# Mutational analysis of a minibinder against GTP cyclohydrolase III

The target is GTP cyclohydrolase III from *Pyrobaculum arsenaticum*.

Target sequence: MHKVVLISLRGYREWTESLGPRREHIIQKVQARIHGALWSSFTAVGALPHHFRYDYLIALANNVPRHWIDTAVAKIRRSSPVEVDYCIGMGETPLDAYRSCGEHKEGKESNAVVAHVDIVNSTDATRINGPIHTYLRALDMLRTAAGACEDVGCIAFYLGGDNMVVYLPEPKAIYALLDRVEAPVRAGVGVSPRPYTAFVKATKGLDALRAENKTGVKVVR

Starting binder sequence: GKEKGIDLTVKKGEVERVVREIVRKAIEEAKKDPNNQLYIFIQQDDEYAFINIFILNKKDDDKDIAIYVPIKIQ

Folding the sequences together gives this model.
Amino acid sequence: MHKVVLISLRGYREWTESLGPRREHIIQKVQARIHGALWSSFTAVGALPHHFRYDYLIALANNVPRHWIDTAVAKIRRSSPVEVDYCIGMGETPLDAYRSCGEHKEGKESNAVVAHVDIVNSTDATRINGPIHTYLRALDMLRTAAGACEDVGCIAFYLGGDNMVVYLPEPKAIYALLDRVEAPVRAGVGVSPRPYTAFVKATKGLDALRAENKTGVKVVR
Amino acid sequence: GKEKGIDLTVKKGEVERVVREIVRKAIEEAKKDPNNQLYIFIQQDDEYAFINIFILNKKDDDKDIAIYVPIKIQ
């Protein structure tokens, strides 16, 4: 089964409203701090985290011991203006694991499977058409991928530029996802017991495709 | 590729020595193949030192190594 940690910032909305109408620069600075703490703490223990919505954070945590998760969450608490809770979910897919959060399932943890995806020739397109154009293209790729993930059981996040990361149930699920994406893309897919190692392998596979200027998929086990 | 996690507990006065030994062994392992690239990430607070070691081989993915070492400081 796959394992997910869902982290919630309790009372976050109320906290932001308490800052008054000039609050946005405070929120953005605080979120940058929290996102930094999230990535440094969770990757140090082999998890693969991502921020979303600003009031929730998530991590893929296959084969990451509970006491390692606890050390990472403690660092988030030190950076948070509000209380931080978390739950652990287990499921046949990353999406099922997220949906099962707090159900206290136990079972054999599978290898993590992670994709690192980019759009081919995005640097040239940014030069020619501008960064707003390519940003909108990256958002369209993410929206399409997120829609496909409802069927596939994956979870997809924007990494910046023209890149996304996908928590996959298995390596071949990348093809079902990419069949819906109309832009010319390439994907590295990494497989390893711990999610951050899987992501590093995914990036290695993606870099190999970039060096050959290829589309398609490279799996690194 | 090989991956493992190693829990350690180390007295505060011994942390530097243990970290140096781990790094020394990582360098020796990386030197076994000229295609290896070594990446070490270390962070420390009052309670833990975390060491992540990645040895990524440019030619052979089966030679990739990843090691996670959380060190609890007493």

However plausible, the structures and binding effects described here are computed predictions, not measurements.

(1) Consider E3D/Y48H/N52S, which is predicted to bind far more weakly than the starting design. Originally, binder Glu3 hydrogen-bonds to target Ser192 and Thr197 and pairs with Arg194, binder Tyr48 rests on target Thr71, and binder Asn52 bonds to the backbone of target Ala44. The mutant cannot be placed reliably, so its contacts do not reveal which mutation is responsible. The starting design remains the incumbent, the best design so far.

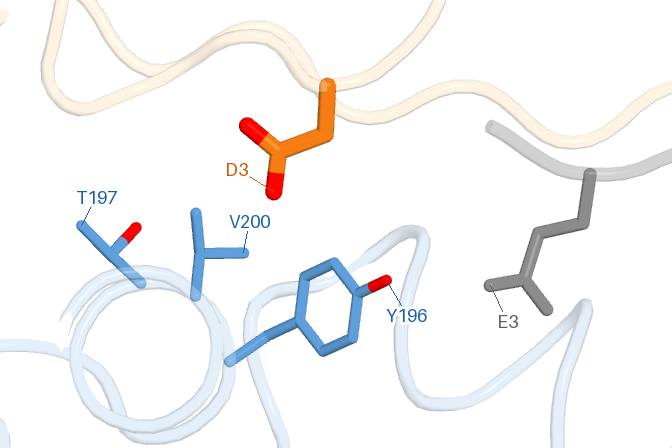
E3D near target Tyr196, Thr197 and Val200, with the old binder superimposed on the new pose (old side chain gray, new orange, target residues blue). Dashes in these pictures mark polar contacts in a single prediction; the discussion ignores those that don't recur across predictions.

(2) Assessed with D7I/F50N/P70F, the binder is predicted to underperform the incumbent. Binder Ile7 still touches target Trp68 but lacks the aspartate's hydrogen bonds to that residue and His67. Binder Asn50 keeps target Ala44 but loses Val45, a nonpolar neighbour better suited to phenylalanine. These losses may outweigh the wider reach of binder Phe70, which adds target Val45 and Thr71.

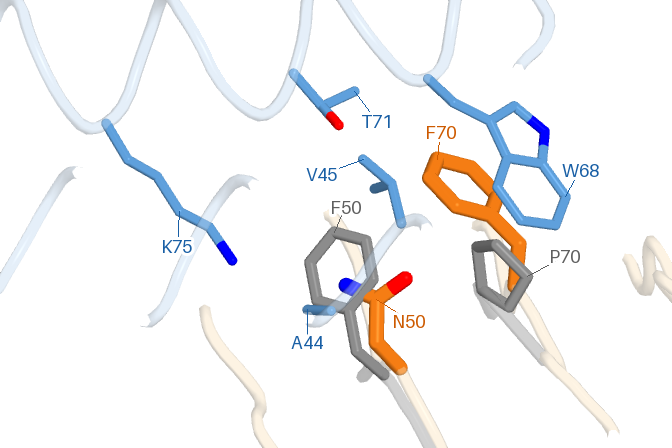
F50N and P70F beside target Ala44, Val45, Trp68 and Thr71.

(3) Introduced into the binder, E3Y/E47D gives a predicted affinity that is severely compromised. Binder Tyr3 hydrogen-bonds to target Lys201 but gives up the glutamate's bonds to Ser192, Arg194 and Thr197. A bulky ring probably cannot replace a carboxylate that accepts hydrogen bonds from several directions. The new salt bridge from binder loop residue Asp47 to target Arg78 evidently does not compensate.

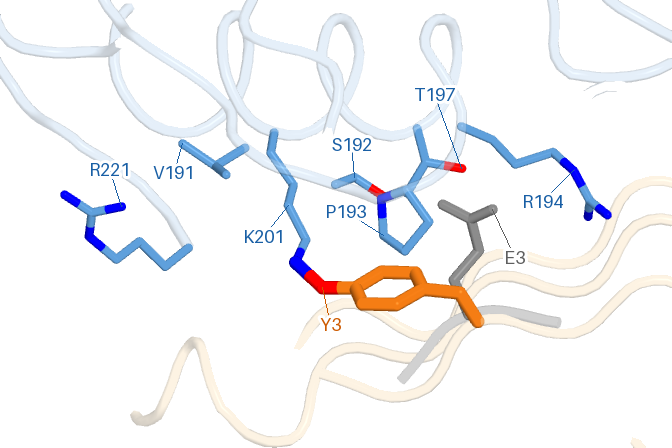
E3Y among target Ser192, Pro193, Arg194, Thr197 and Lys201.

(4) The G5S/D7Y/L56G mutant is expected to bind less avidly than the incumbent. On the binder's first strand, Ser5 and Tyr7 both hydrogen-bond to target Arg194, while binder Glu3 loses its packing on target Pro193 and Arg194. The hydrogen bonds of binder Asp7 disappear, and Gly56 has no side chain to cover target Val200. Any of these losses could contribute.

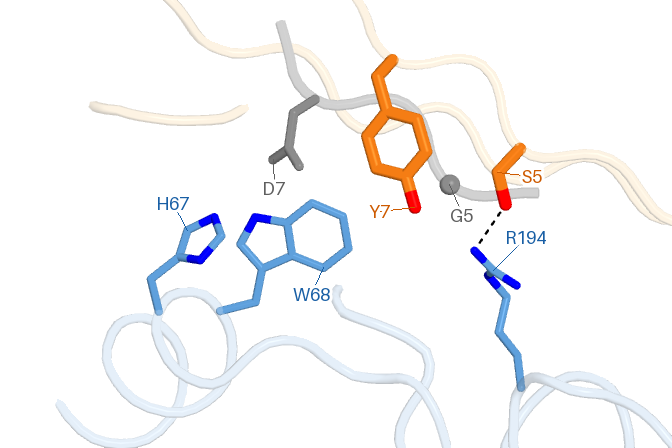
G5S and D7Y with target His67, Trp68 and Arg194.

(5) Our model suggests that E3T/Q43T greatly hinders recognition of the target. In the incumbent, Gln43 on the second strand hydrogen-bonds to target Lys75 and the Ser40 backbone, while binder Glu3 holds the target's Ser192–Thr197 segment. Short, branched threonine may reproduce neither arrangement, although the mutant's position is too uncertain to confirm this.

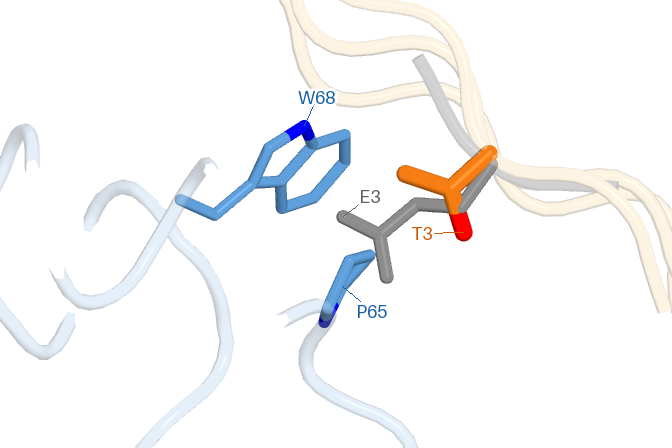
E3T near target Pro65 and Trp68, with the old binder overlaid on the new pose.

(6) Consider E3D/Y39W/N52Q, which tends to improve predicted binding slightly. Binder Asp3 retains the glutamate's contacts and adds a hydrogen bond from its own backbone to target Arg194. On the third strand, the longer Gln52 bonds to the backbone of target Thr43 instead of Ala44, while binder Trp39 makes no lasting contact. The gain cannot be apportioned, but Asp3 is tolerated and so is unlikely to explain the first mutant by itself. All three mutations are carried forward.

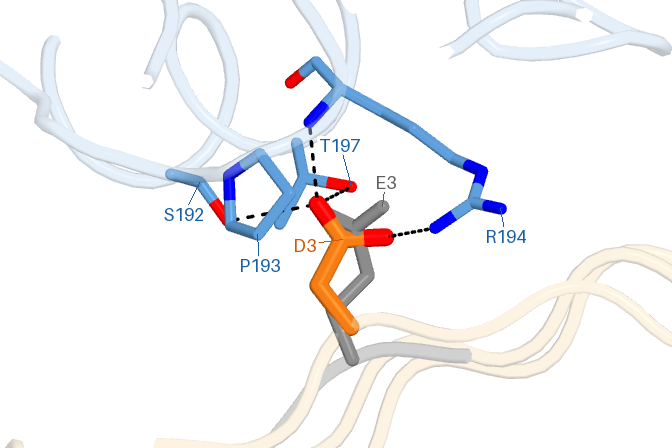
E3D with target Ser192, Pro193, Arg194 and Thr197.

(7) Assessed with K4I/F41E, the binder is predicted to outperform the incumbent. Binder residue 4 only grazes target Arg194 before and after, and residue 41 has no stable contact in either form. Elsewhere, binder Gln43 regains its bond to target Lys75, binder Phe50 reaches target Thr71, and binder Gln52 shifts its packing from target Ala44 to Tyr196. Direct contacts of the mutated residues do not explain the gain, which may be indirect. Both mutations are kept.

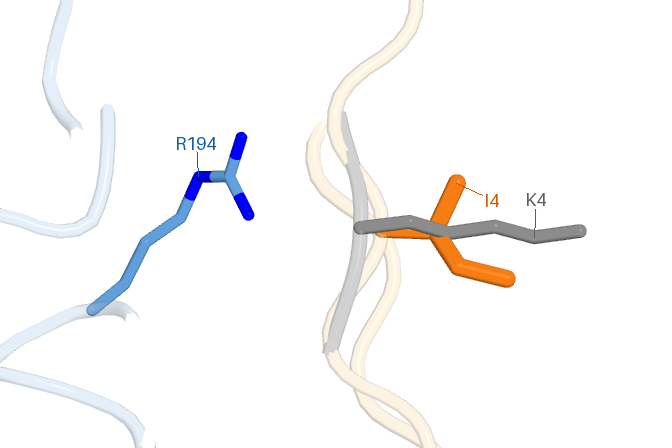
K4I beside target Arg194.

(8) Introduced into the binder, G5T/D61P/P70M gives a computed affinity that is greatly reduced. Binder loop residue Asp61 pairs with target Lys204 and lies against Val220, whereas proline scarcely reaches either and may distort the loop. Binder Thr5 engages target Trp68 and Arg194, and binder Asp3 loses its salt bridge and its own backbone bond to that arginine. Binder Met70 adds contact with target His67. The individual effects cannot be separated, and the incumbent stands.

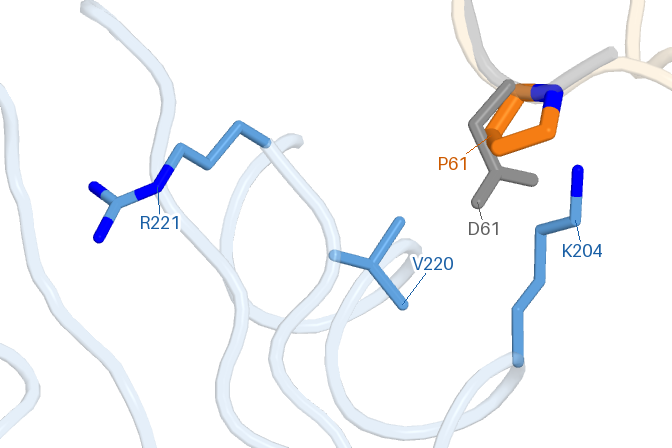
D61P near target Lys204, Val220 and Arg221.

(9) The D3Q/Q43L mutant is expected to bind far less avidly than the incumbent. Binder Gln3 preserves hydrogen bonds to target Ser192 and Thr197 but loses the salt bridge to Arg194 and the packing on Thr197. Binder Leu43 still touches target Ser40, yet its hydrocarbon side chain can bond to neither that residue nor Lys75. Weaker polar anchoring at either site could account for the decline.

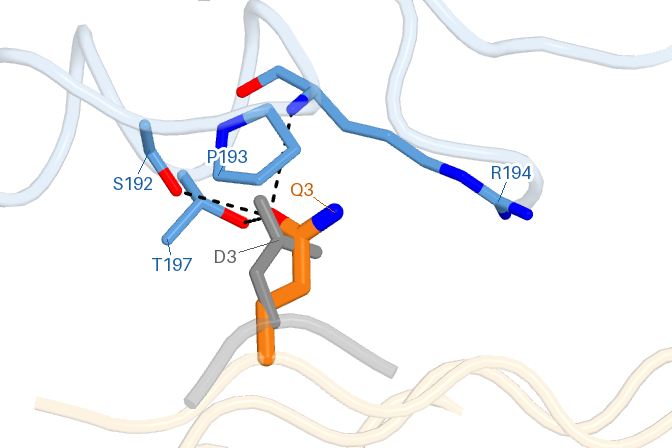
D3Q with target Ser192, Pro193, Arg194 and Thr197.

(10) Our model suggests that Y48L/F50D hinders recognition of the target. On the third strand, Leu48 meets target Thr71 as the tyrosine does. Binder Phe50, however, spans target Ala44, Val45, Thr71 and Lys75, whereas Asp50 packs only against Ala44 and forms a salt bridge with Lys75. As with F50N, a small polar group seems a poor exchange for broad aromatic coverage, though neither mutation is tested alone.

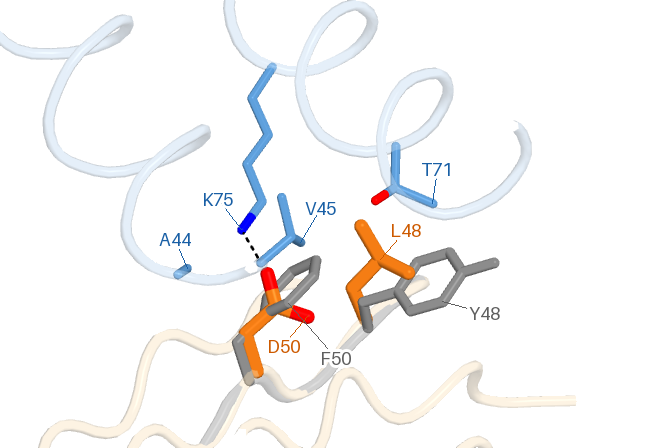
Y48L and F50D against target Ala44, Val45, Thr71 and Lys75.

(11) Consider G5A/Q52N, which tends to worsen predicted binding. Binder Asn52 keeps the bond to the backbone of target Thr43 but settles on Ala44 instead of Tyr196, and binder Ala5 hardly meets the target. Elsewhere, binder Asp7 loses its bond to target His67, and binder Gln43 and Phe50 disengage from target Lys75. Either the shorter amide or the added methyl group may shift how the sheet sits.

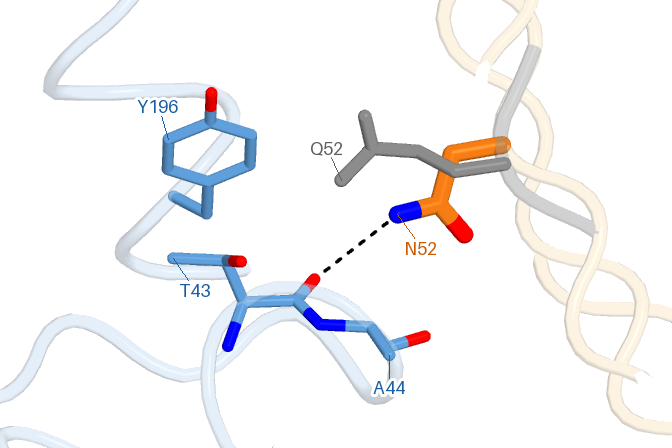
Q52N with target Thr43, Ala44 and Tyr196.

(12) Assessed with D61I/D64Y, the binder is predicted to perform much like the incumbent. Both loop aspartates give up salt bridges to target Lys204. In exchange, binder Ile61 lies against target Lys204, Lys218 and Val220, while binder Tyr64 covers target Thr197 and hydrogen-bonds to Lys201. Lysine offers a long nonpolar stem as well as a charge, so packing plausibly substitutes for ion pairing. The mutations are not retained.

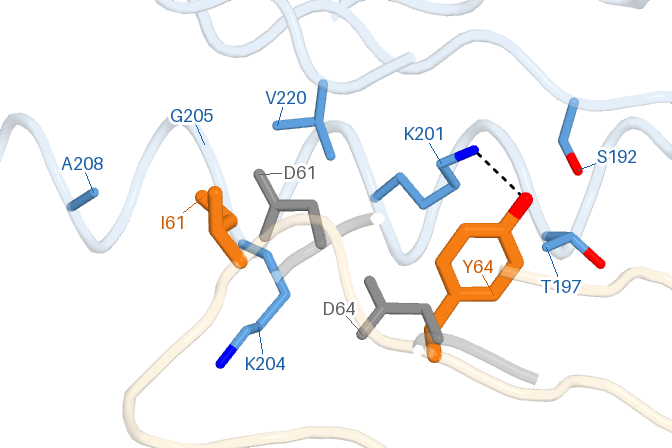
D61I and D64Y among target Thr197, Lys201, Lys204 and Val220.

(13) Introduced into the binder, V69I/P70M gives an improved predicted affinity. On the fourth strand, Pro70 touches only target Trp68, whereas the long, flexible methionine extends across His67, Trp68 and Thr71. Binder Ile69 merely brushes target Trp68, making Met70 the likelier, though unproven, contributor. Binder Asp3 loses the same bonds to target Arg194 as in mutant 8, which suggests that the decline there owes more to G5T or D61P. Both V69I and P70M enter the incumbent.

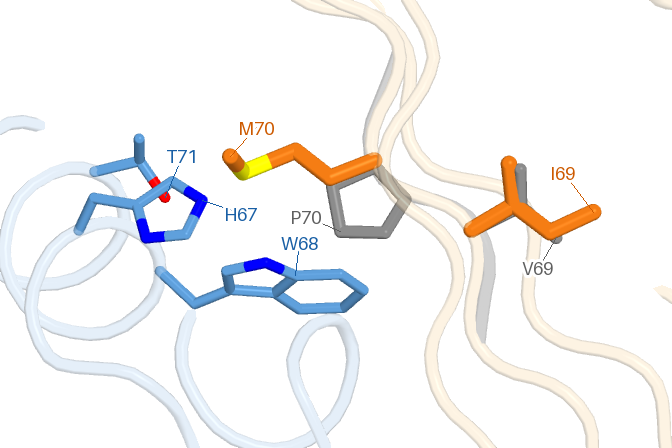
V69I and P70M beside target His67, Trp68 and Thr71.

(14) The D3E/K25A mutant is expected to bind about as well as the incumbent. Binder Glu3 reproduces the aspartate's contacts with target Ser192, Pro193, Arg194 and Thr197, so either acid appears to fit. Residue 25, on the binder's helix, has no persistent target contact as lysine or alanine. Neither mutation is adopted.

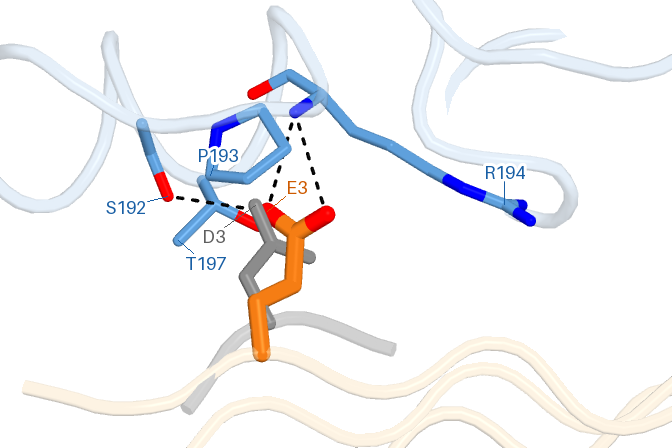
D3E with target Ser192, Pro193, Arg194 and Thr197.

The best design overall is mutant 13, which carries E3D/K4I/Y39W/F41E/N52Q/V69I/P70M. It is predicted to bind far better than the starting design, with a confidently modelled interface.

Final binder sequence: GKDIGIDLTVKKGEVERVVREIVRKAIEEAKKDPNNQLWIEIQQDDEYAFIQIFILNKKDDDKDIAIYIMIKIQ

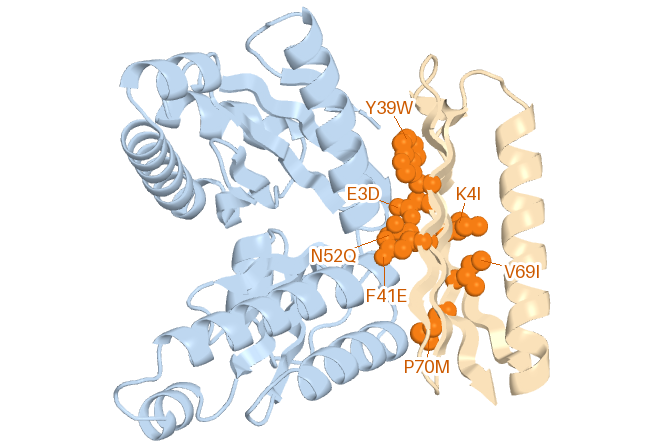
The final complex, with the target pale blue, the binder pale orange and side chains that differ from the start as orange spheres.

The predictions favor a binder sheet that combines polar anchors with broad nonpolar coverage. Binder position 3 suits aspartate or glutamate, hydrogen-bonded to target Ser192 and Thr197, while the salt bridge to Arg194 appears dispensable. Binder Asp7 bonds to target His67 and Trp68, and glutamines at 43 and 52 reach the target backbone at Ser40 and Thr43. Large hydrophobic side chains are favored at binder position 50, over target Ala44 and Val45, and at 70, where methionine spans target His67, Trp68 and Thr71. Binder Phe54 and Tyr68 also pack extensively, although neither is varied. Facing target Lys204, binder positions 61 and 64 accept either two acids or isoleucine with tyrosine.

The predictions disfavor neutral residues at binder position 3, replacement of Gly5, Asp7 or Gln43, small polar residues at 50, and proline at 61. Each of these cautions is an inference from mutants carrying several changes.